Side-chain choices in a minibinder against UPF0235 protein EOO59_01235

The target, UPF0235 protein EOO59_01235 from Cytophagales: MTLHLHAKPNARRNQLLPGPDGRWTVRLAAPPQAGQANAELLAFLAGVFGVPKRDVQLLSGHAAPFKKVEIRGLSDEAGTQLLARYGP

The starting design, a 90-residue minibinder: GVYLSFKEIERILDLVSKMFVKEQKKILKEYKKKGEEIKESDGKKIFDEIYEKVKKRLEGDKKKLKVLDMYYEAFDENMIMVFYDYVKNQ

Co-folded model of the target and the binder:
């Protein structure tokens, strides 16, 4: 499953929220420095989708707010059902 | 109005991201030659200078300029810090 995100670091808590144009907004309780925001993103999404951290990979956007993430070991259908918990 | 498919937006985001990284690497080289480091207080100013350079290079390409603005406007101060940290450690 591939997920397109708008990431916002330095938040009070981790949140996954719906966003515009097929993107989810992810707020991250991690500072921007030393790759901490990206590491927190992968750990948070692993928890959301119930997969090991090694099965969550950042494909693009290491240095940008628009990120593309791959989640392995999960069908698109199962991932969509889990995301529905965070949708409107 | 300029129409862009999701696939076109993603392709242009990749292009613009690479252009920003390339410009920041040039700026880092200049600072190293002078024995200087980029100050955190200058981060937004330098980022805005990169934007203007990329905008000028893409002048006349309405689709790429629209995605450039999307990309640029998505950065807050925290994400500018992520950008600088990433490029510095490449």
């Amino acid at each position: 499953m591939t997920l397109h995100l708008h990431a916002k670091p330095n938040a009070r808590r981790n949140q996954l929220l719906p966003g515009p144009d097929g993107r989810w907004t992810v707020r991250l309780a991690a500072p921007p420095q030393a790759g901490q925001a990206n590491a927190e993103l992968l750990a948070f999404l692993a928890g959301v989708f119930g997969v090991p951290k090694r099965d969550v990979q950042l494909l693009s956007g290491h240095a940008a707010p628009f990120k593309k993430v791959e989640i392995r070991g999960l069908s698109d259908e199962a991932g969509t059902q889990l995301l529905a918990r965070y949708g409107p | 109005g300029v129409y862009l498919s999701f696939k076109e937006i993603e392709r242009i985001l990749d292009l613009v991201s690479k252009m920003f990284v390339k410009e920041q690497k040039k700026i880092l080289k200049e600072y190293k030659k002078k024995g200087e480091e980029i100050k955190e207080s200058d981060g937004k100013k330098i980022f805005d200078e990169i934007y203007e350079k990329v905008k000028k290079r893409l002048e006349g390409d309405k689709k790429k300029l629209k995605v450039l603005d999307m990309y640029y406007e998505a950065f807050d101060e925290n994400m500018i810090m992520v950008f600088y940290d990433y490029v510095k450690n490449q």

The site centres on a target loop running from Gly61 to Pro65 and the strand residue Phe66. Binder helix 4 lies against this loop and reaches two others, which carry target Pro9 and Asn10, and Pro32 to Ala34. Helix 3 covers target Ala64 to Phe66, while helix 1 meets target His4, Arg23 and Phe66.

All structures and outcomes are computed rather than measured, with each change in binding reflecting how a structure prediction model rates the variant's interface. Each variant is built on, and compared with, the best design so far, called the incumbent.

1. With Asn78→His in binder helix 4, predicted affinity falls sharply. Asn78 rests against target Asn10 and hydrogen-bonds to it. A rigid imidazole may fit poorly where the small amide sat, but the variant cannot be placed reliably on the target, so its contacts are unknown.

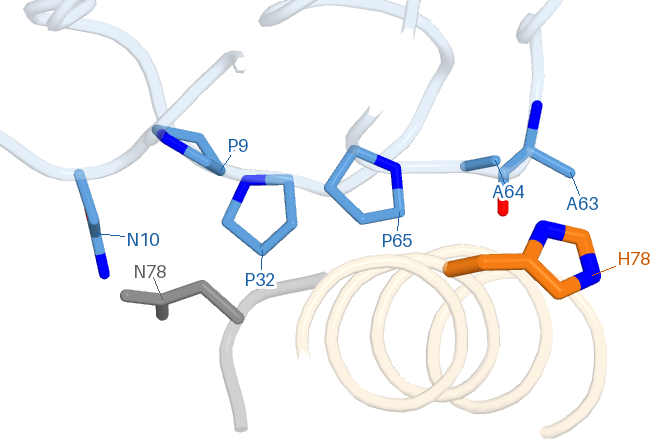
Asn78→His, overlaid on the earlier pose, with the old side chain gray, the new one orange and target residues, including Pro9 and Asn10, blue. In every panel, a dashed line is a polar contact in that particular model; the text counts only contacts that most of the models share.

2. Met79→Val, also in helix 4, makes a far poorer predicted binder. Methionine's long, flexible side chain touches target Pro9, Ala64 and Pro65, bridging two loops. The short, branched valine probably cannot span them, although there is no dependable model of the complex to confirm this.

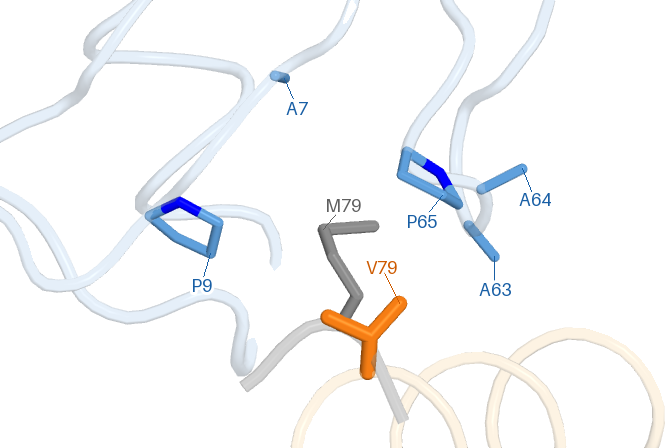
Met79→Val beside target Pro9, Ala64 and Pro65.

3. Ala74→Asp in helix 3 and Tyr86→Phe in helix 4 are together expected to reduce affinity greatly. In the incumbent, Ala74 sits against target Pro65 and Phe66, and Tyr86 against target His62 and Ala63. The variant's placement is uncertain. A carboxylate on a nonpolar patch could be costly, but its effect cannot be separated from losing the tyrosine hydroxyl.

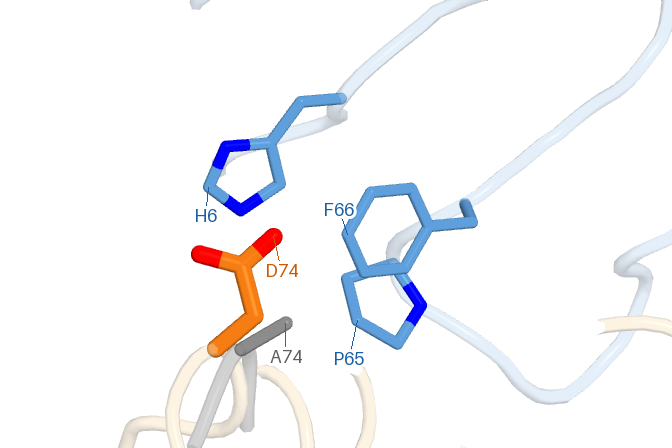
Ala74→Asp beside target His6, Pro65 and Phe66.

4. Ala74→Gly, made alone, lowers predicted affinity steeply. No reliable bound arrangement emerges. Glycine removes the methyl group that meets target Pro65 and Phe66 and also tends to loosen helices, so either effect may be responsible.

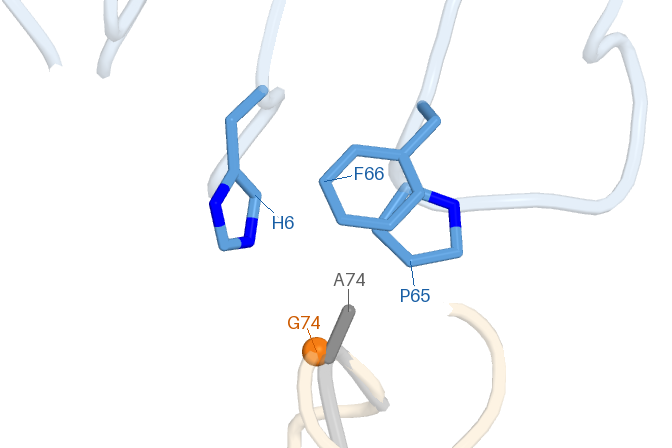
Ala74→Gly, overlaid on the earlier pose, near target Pro65 and Phe66.

5. With Val82→Met in helix 4, predicted affinity rises. Valine contacts target Pro32, whereas methionine keeps that contact and adds target Ala63. The longer nonpolar chain appears to fill space between two target loops. This variant becomes the incumbent.

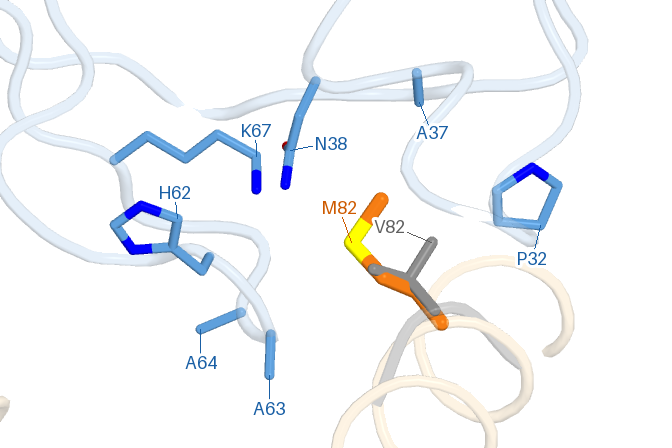
Val82→Met among target Pro32, Ala63 and Lys67.

6. Tyr71→Trp in helix 3 gives a much poorer predicted binder. Either ring only grazes target Ala64 and Phe66, and the losses occur elsewhere: binder Asn78 gives up its hydrogen bond and packing with target Asn10, and binder Met79 leaves target Ala64. The larger indole may shift how helix 4 sits.

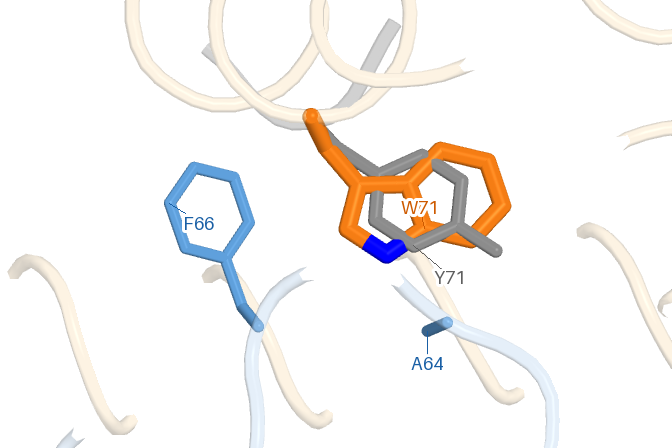
Tyr71→Trp near target Ala64 and Phe66.

7. Ser17→Asp in helix 1, paired with Val87→Leu in helix 4, is expected to enhance affinity. Neither original residue has a lasting target contact, nor does Leu87, while Asp17 brushes target Ser60, Gly61 and Ala64. Elsewhere on helix 1, Phe6 now meets target Arg23, Glu10 hydrogen-bonds to target His4, and Asp14 forms a salt bridge with target Lys68. The helix seems better seated, though neither edit can be credited alone. Both are carried forward.

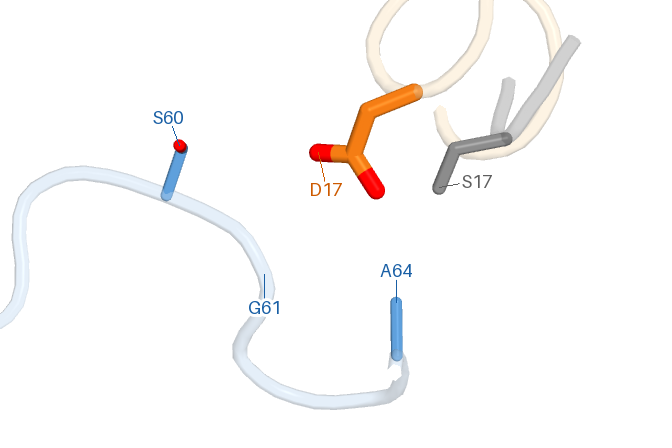
Ser17→Asp near target Ser60, Gly61 and Ala64.

8. When Met79→Leu accompanies the reversal Met82→Val in helix 4, predicted affinity falls a long way. Leu79 holds target Pro9 and Pro65 but loses Ala64, while Val82 here retains target Pro32 and Ala63. Branched leucine may fit less well than methionine, but the variant also undoes a favorable edit, so both may contribute.

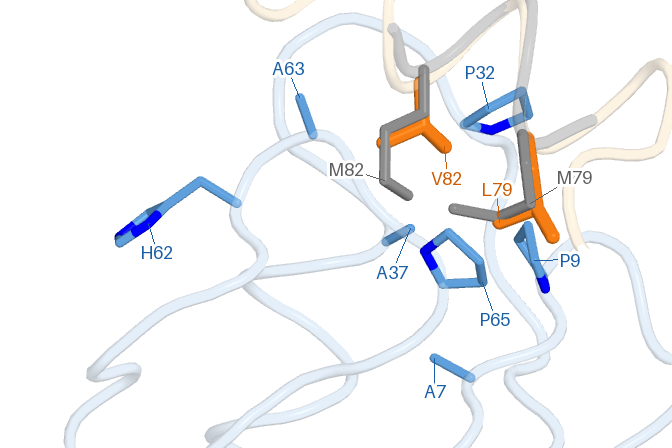
Met79→Leu and Met82→Val with target Pro9, Pro32, Ala63 and Pro65.

9. Phe75→Leu, in the loop before helix 4, and Phe83→Tyr, within that helix, yield a far poorer predicted binder. Phe75 covers target Ala64 and Pro65, whereas leucine scarcely reaches Pro65. Tyr83 makes fuller contact with target Ala63, but binder Phe6, Glu10 and Met70 lose interactions with target His4, Arg23 and Phe66, respectively. Losing the broad ring at 75 is a plausible cause, though it is not tested alone.

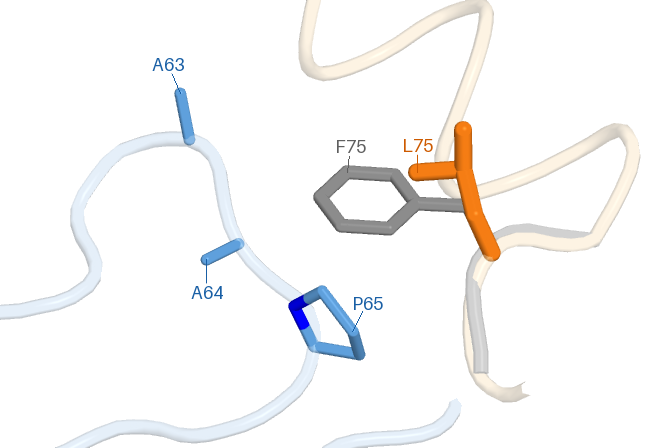
Phe75→Leu beside target Ala63, Ala64 and Pro65.

10. Glu10→Met in helix 1 and Met79→Asp in helix 4 are expected to reduce affinity. Met10 lies against target His4 and Arg23 without glutamate's hydrogen bond or salt bridge, and Asp79 keeps only target Pro65. Binder Asp17 gains a hydrogen bond to the backbone of target Gly61, but binder Phe6, Met70 and Ala74 lose packing. Each edit seems to mismatch its surroundings, though the contacts do not explain why the fall is milder than in variants 2 and 8.

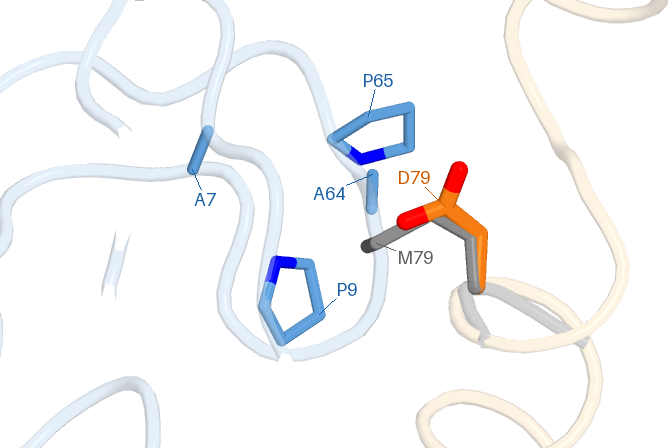
Met79→Asp beside target Pro9, Ala64 and Pro65.

11. With Leu13→Met and Asp14→Leu in helix 1, predicted affinity drops sharply. Met13 still meets target Phe66, but Leu14 trades the salt bridge to target Lys68 for a glancing contact with Ser60, and binder Met70 loses target Phe66. The missing charge pair may be the main cost, although an effect of Met13 cannot be excluded.

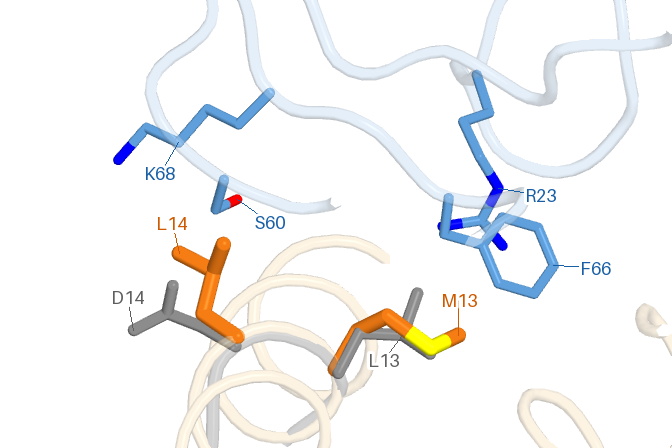
Leu13→Met and Asp14→Leu with target Ser60, Phe66 and Lys68.

12. Phe47→Leu in helix 2 makes a better predicted binder. Neither residue consistently touches the target. Binder Phe6 and Met70 lose packing with target His4 and Phe66, respectively, and binder Glu10 loses its salt bridge to target Arg23, so the contacts do not explain the gain. A change within the binder's own fold is possible. This variant becomes the incumbent.

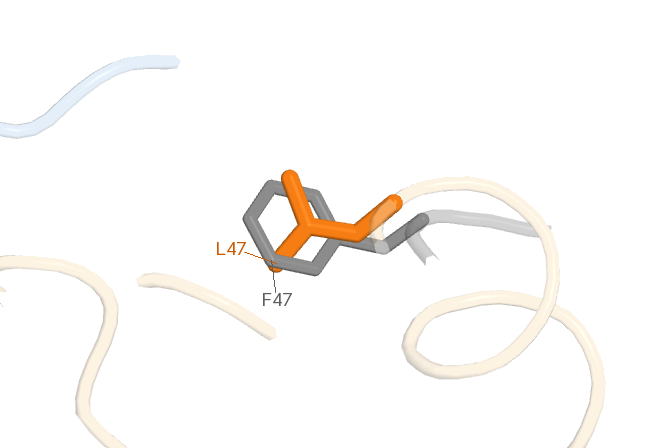
Phe47→Leu, with no target residue near enough to draw.

13. Asn78→Asp leaves predicted affinity about the same. Both side chains rest on target Pro9 and Asn10 and hydrogen-bond to Asn10. Aspartate has nearly the shape of asparagine, which suggests that compact size and hydrogen bonding matter more here than charge. The incumbent keeps Asn78.

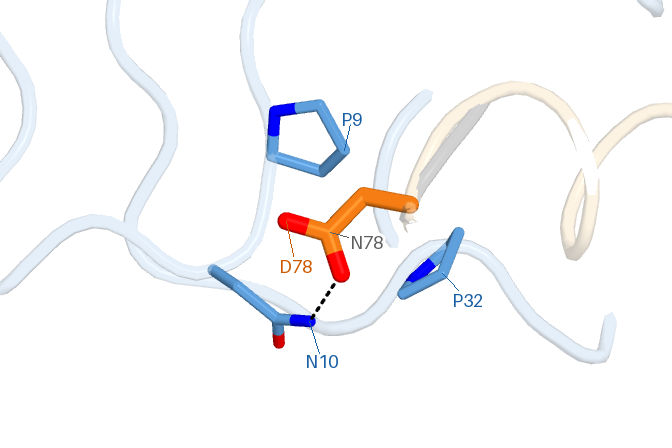
Asn78→Asp beside target Pro9, Asn10 and Pro32.

14. Met81→Ile in helix 4 gives a comparable predicted binder. Isoleucine meets target Pro32 and Gln33 just as methionine does, so this position appears to accept nonpolar side chains of differing shape. The edit is not carried forward.

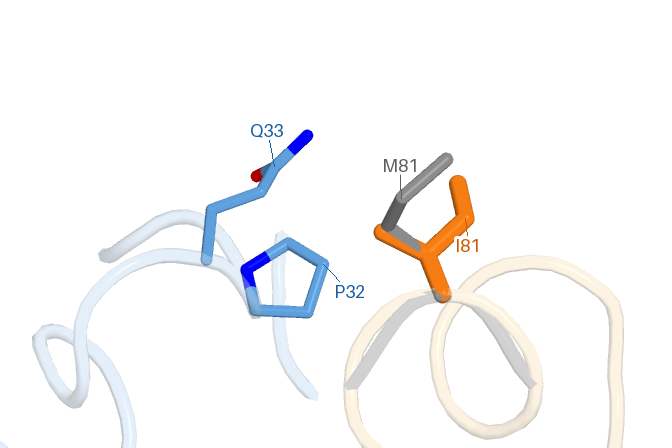
Met81→Ile beside target Pro32 and Gln33.

15. With Asn78→Tyr, predicted affinity falls. Tyrosine preserves the hydrogen bond and packing with target Asn10 but loses target Pro9. Taken with the histidine variant, this suggests that a ring fits less well than a compact polar group, even when it can hydrogen-bond.

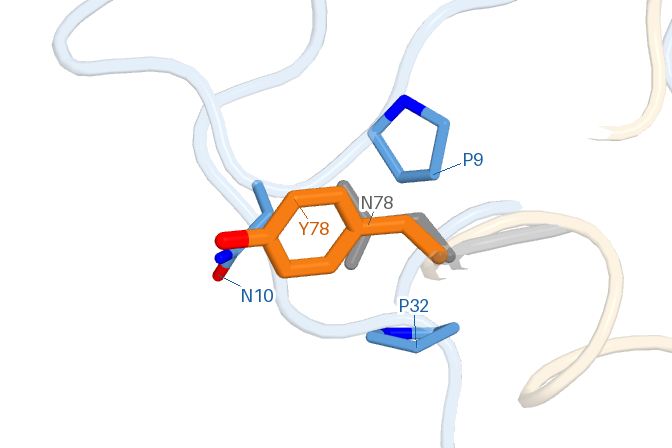
Asn78→Tyr beside target Pro9, Asn10 and Pro32.

16. Asp14→Glu and Met81→Ile together are expected to leave affinity essentially unchanged. Glu14 maintains the salt bridge to target Lys68, Ile81 stays against target Pro32 and Gln33, and binder Glu10 regains its salt bridge to target Arg23. Flexible lysine can apparently pair with an acid of either length. The incumbent stands.

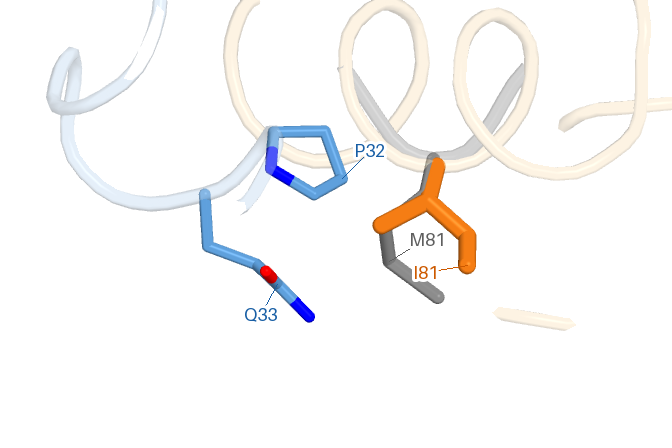
Met81→Ile near target Pro32 and Gln33.

The best design overall is variant 12, a far better predicted binder than the start, with a confidently modelled interface. It carries Ser17→Asp, Phe47→Leu, Val82→Met and Val87→Leu.

Its sequence: GVYLSFKEIERILDLVDKMFVKEQKKILKEYKKKGEEIKESDGKKILDEIYEKVKKRLEGDKKKLKVLDMYYEAFDENMIMMFYDYLKNQ

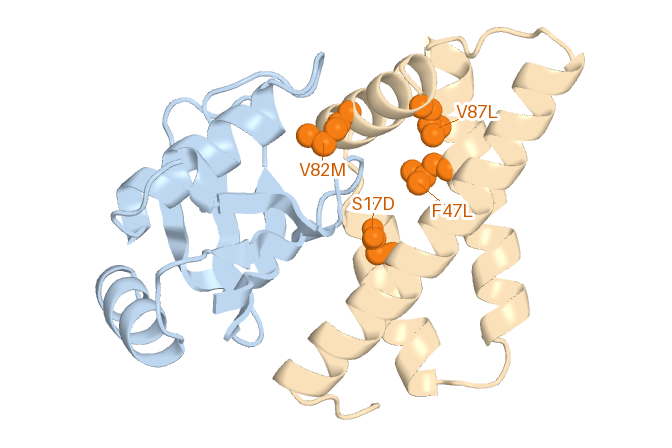
The final complex, with the target pale blue, the binder pale orange and side chains that differ from the start as orange spheres.

The predictions favor a close nonpolar fit around target Ala63 to Phe66. On the binder, this means methionine at 79 reaching across to target Pro9, methionine at 82 reaching target Pro32 and Lys67, alanine at 74 and probably phenylalanine at 75. Binder Leu13, Tyr71 and Tyr86 complete this surface, and position 81 takes methionine or isoleucine. Away from the interface, leucine is favored over phenylalanine at 47.

Around that centre, the favored designs offer polar partners: asparagine or aspartate at 78 for target Asn10, an acid at 14 for target Lys68, Glu10 for target His4 and Asp85 for the backbone of target Ala34. The predictions argue against histidine or tyrosine at binder position 78, valine at 79, glycine at 74 and tryptophan at 71. With less certainty, since the edits come in pairs, they also disfavor aspartate at 74 or 79, leucine at 75 or 79, and nonpolar replacements for the acids at 10 and 14.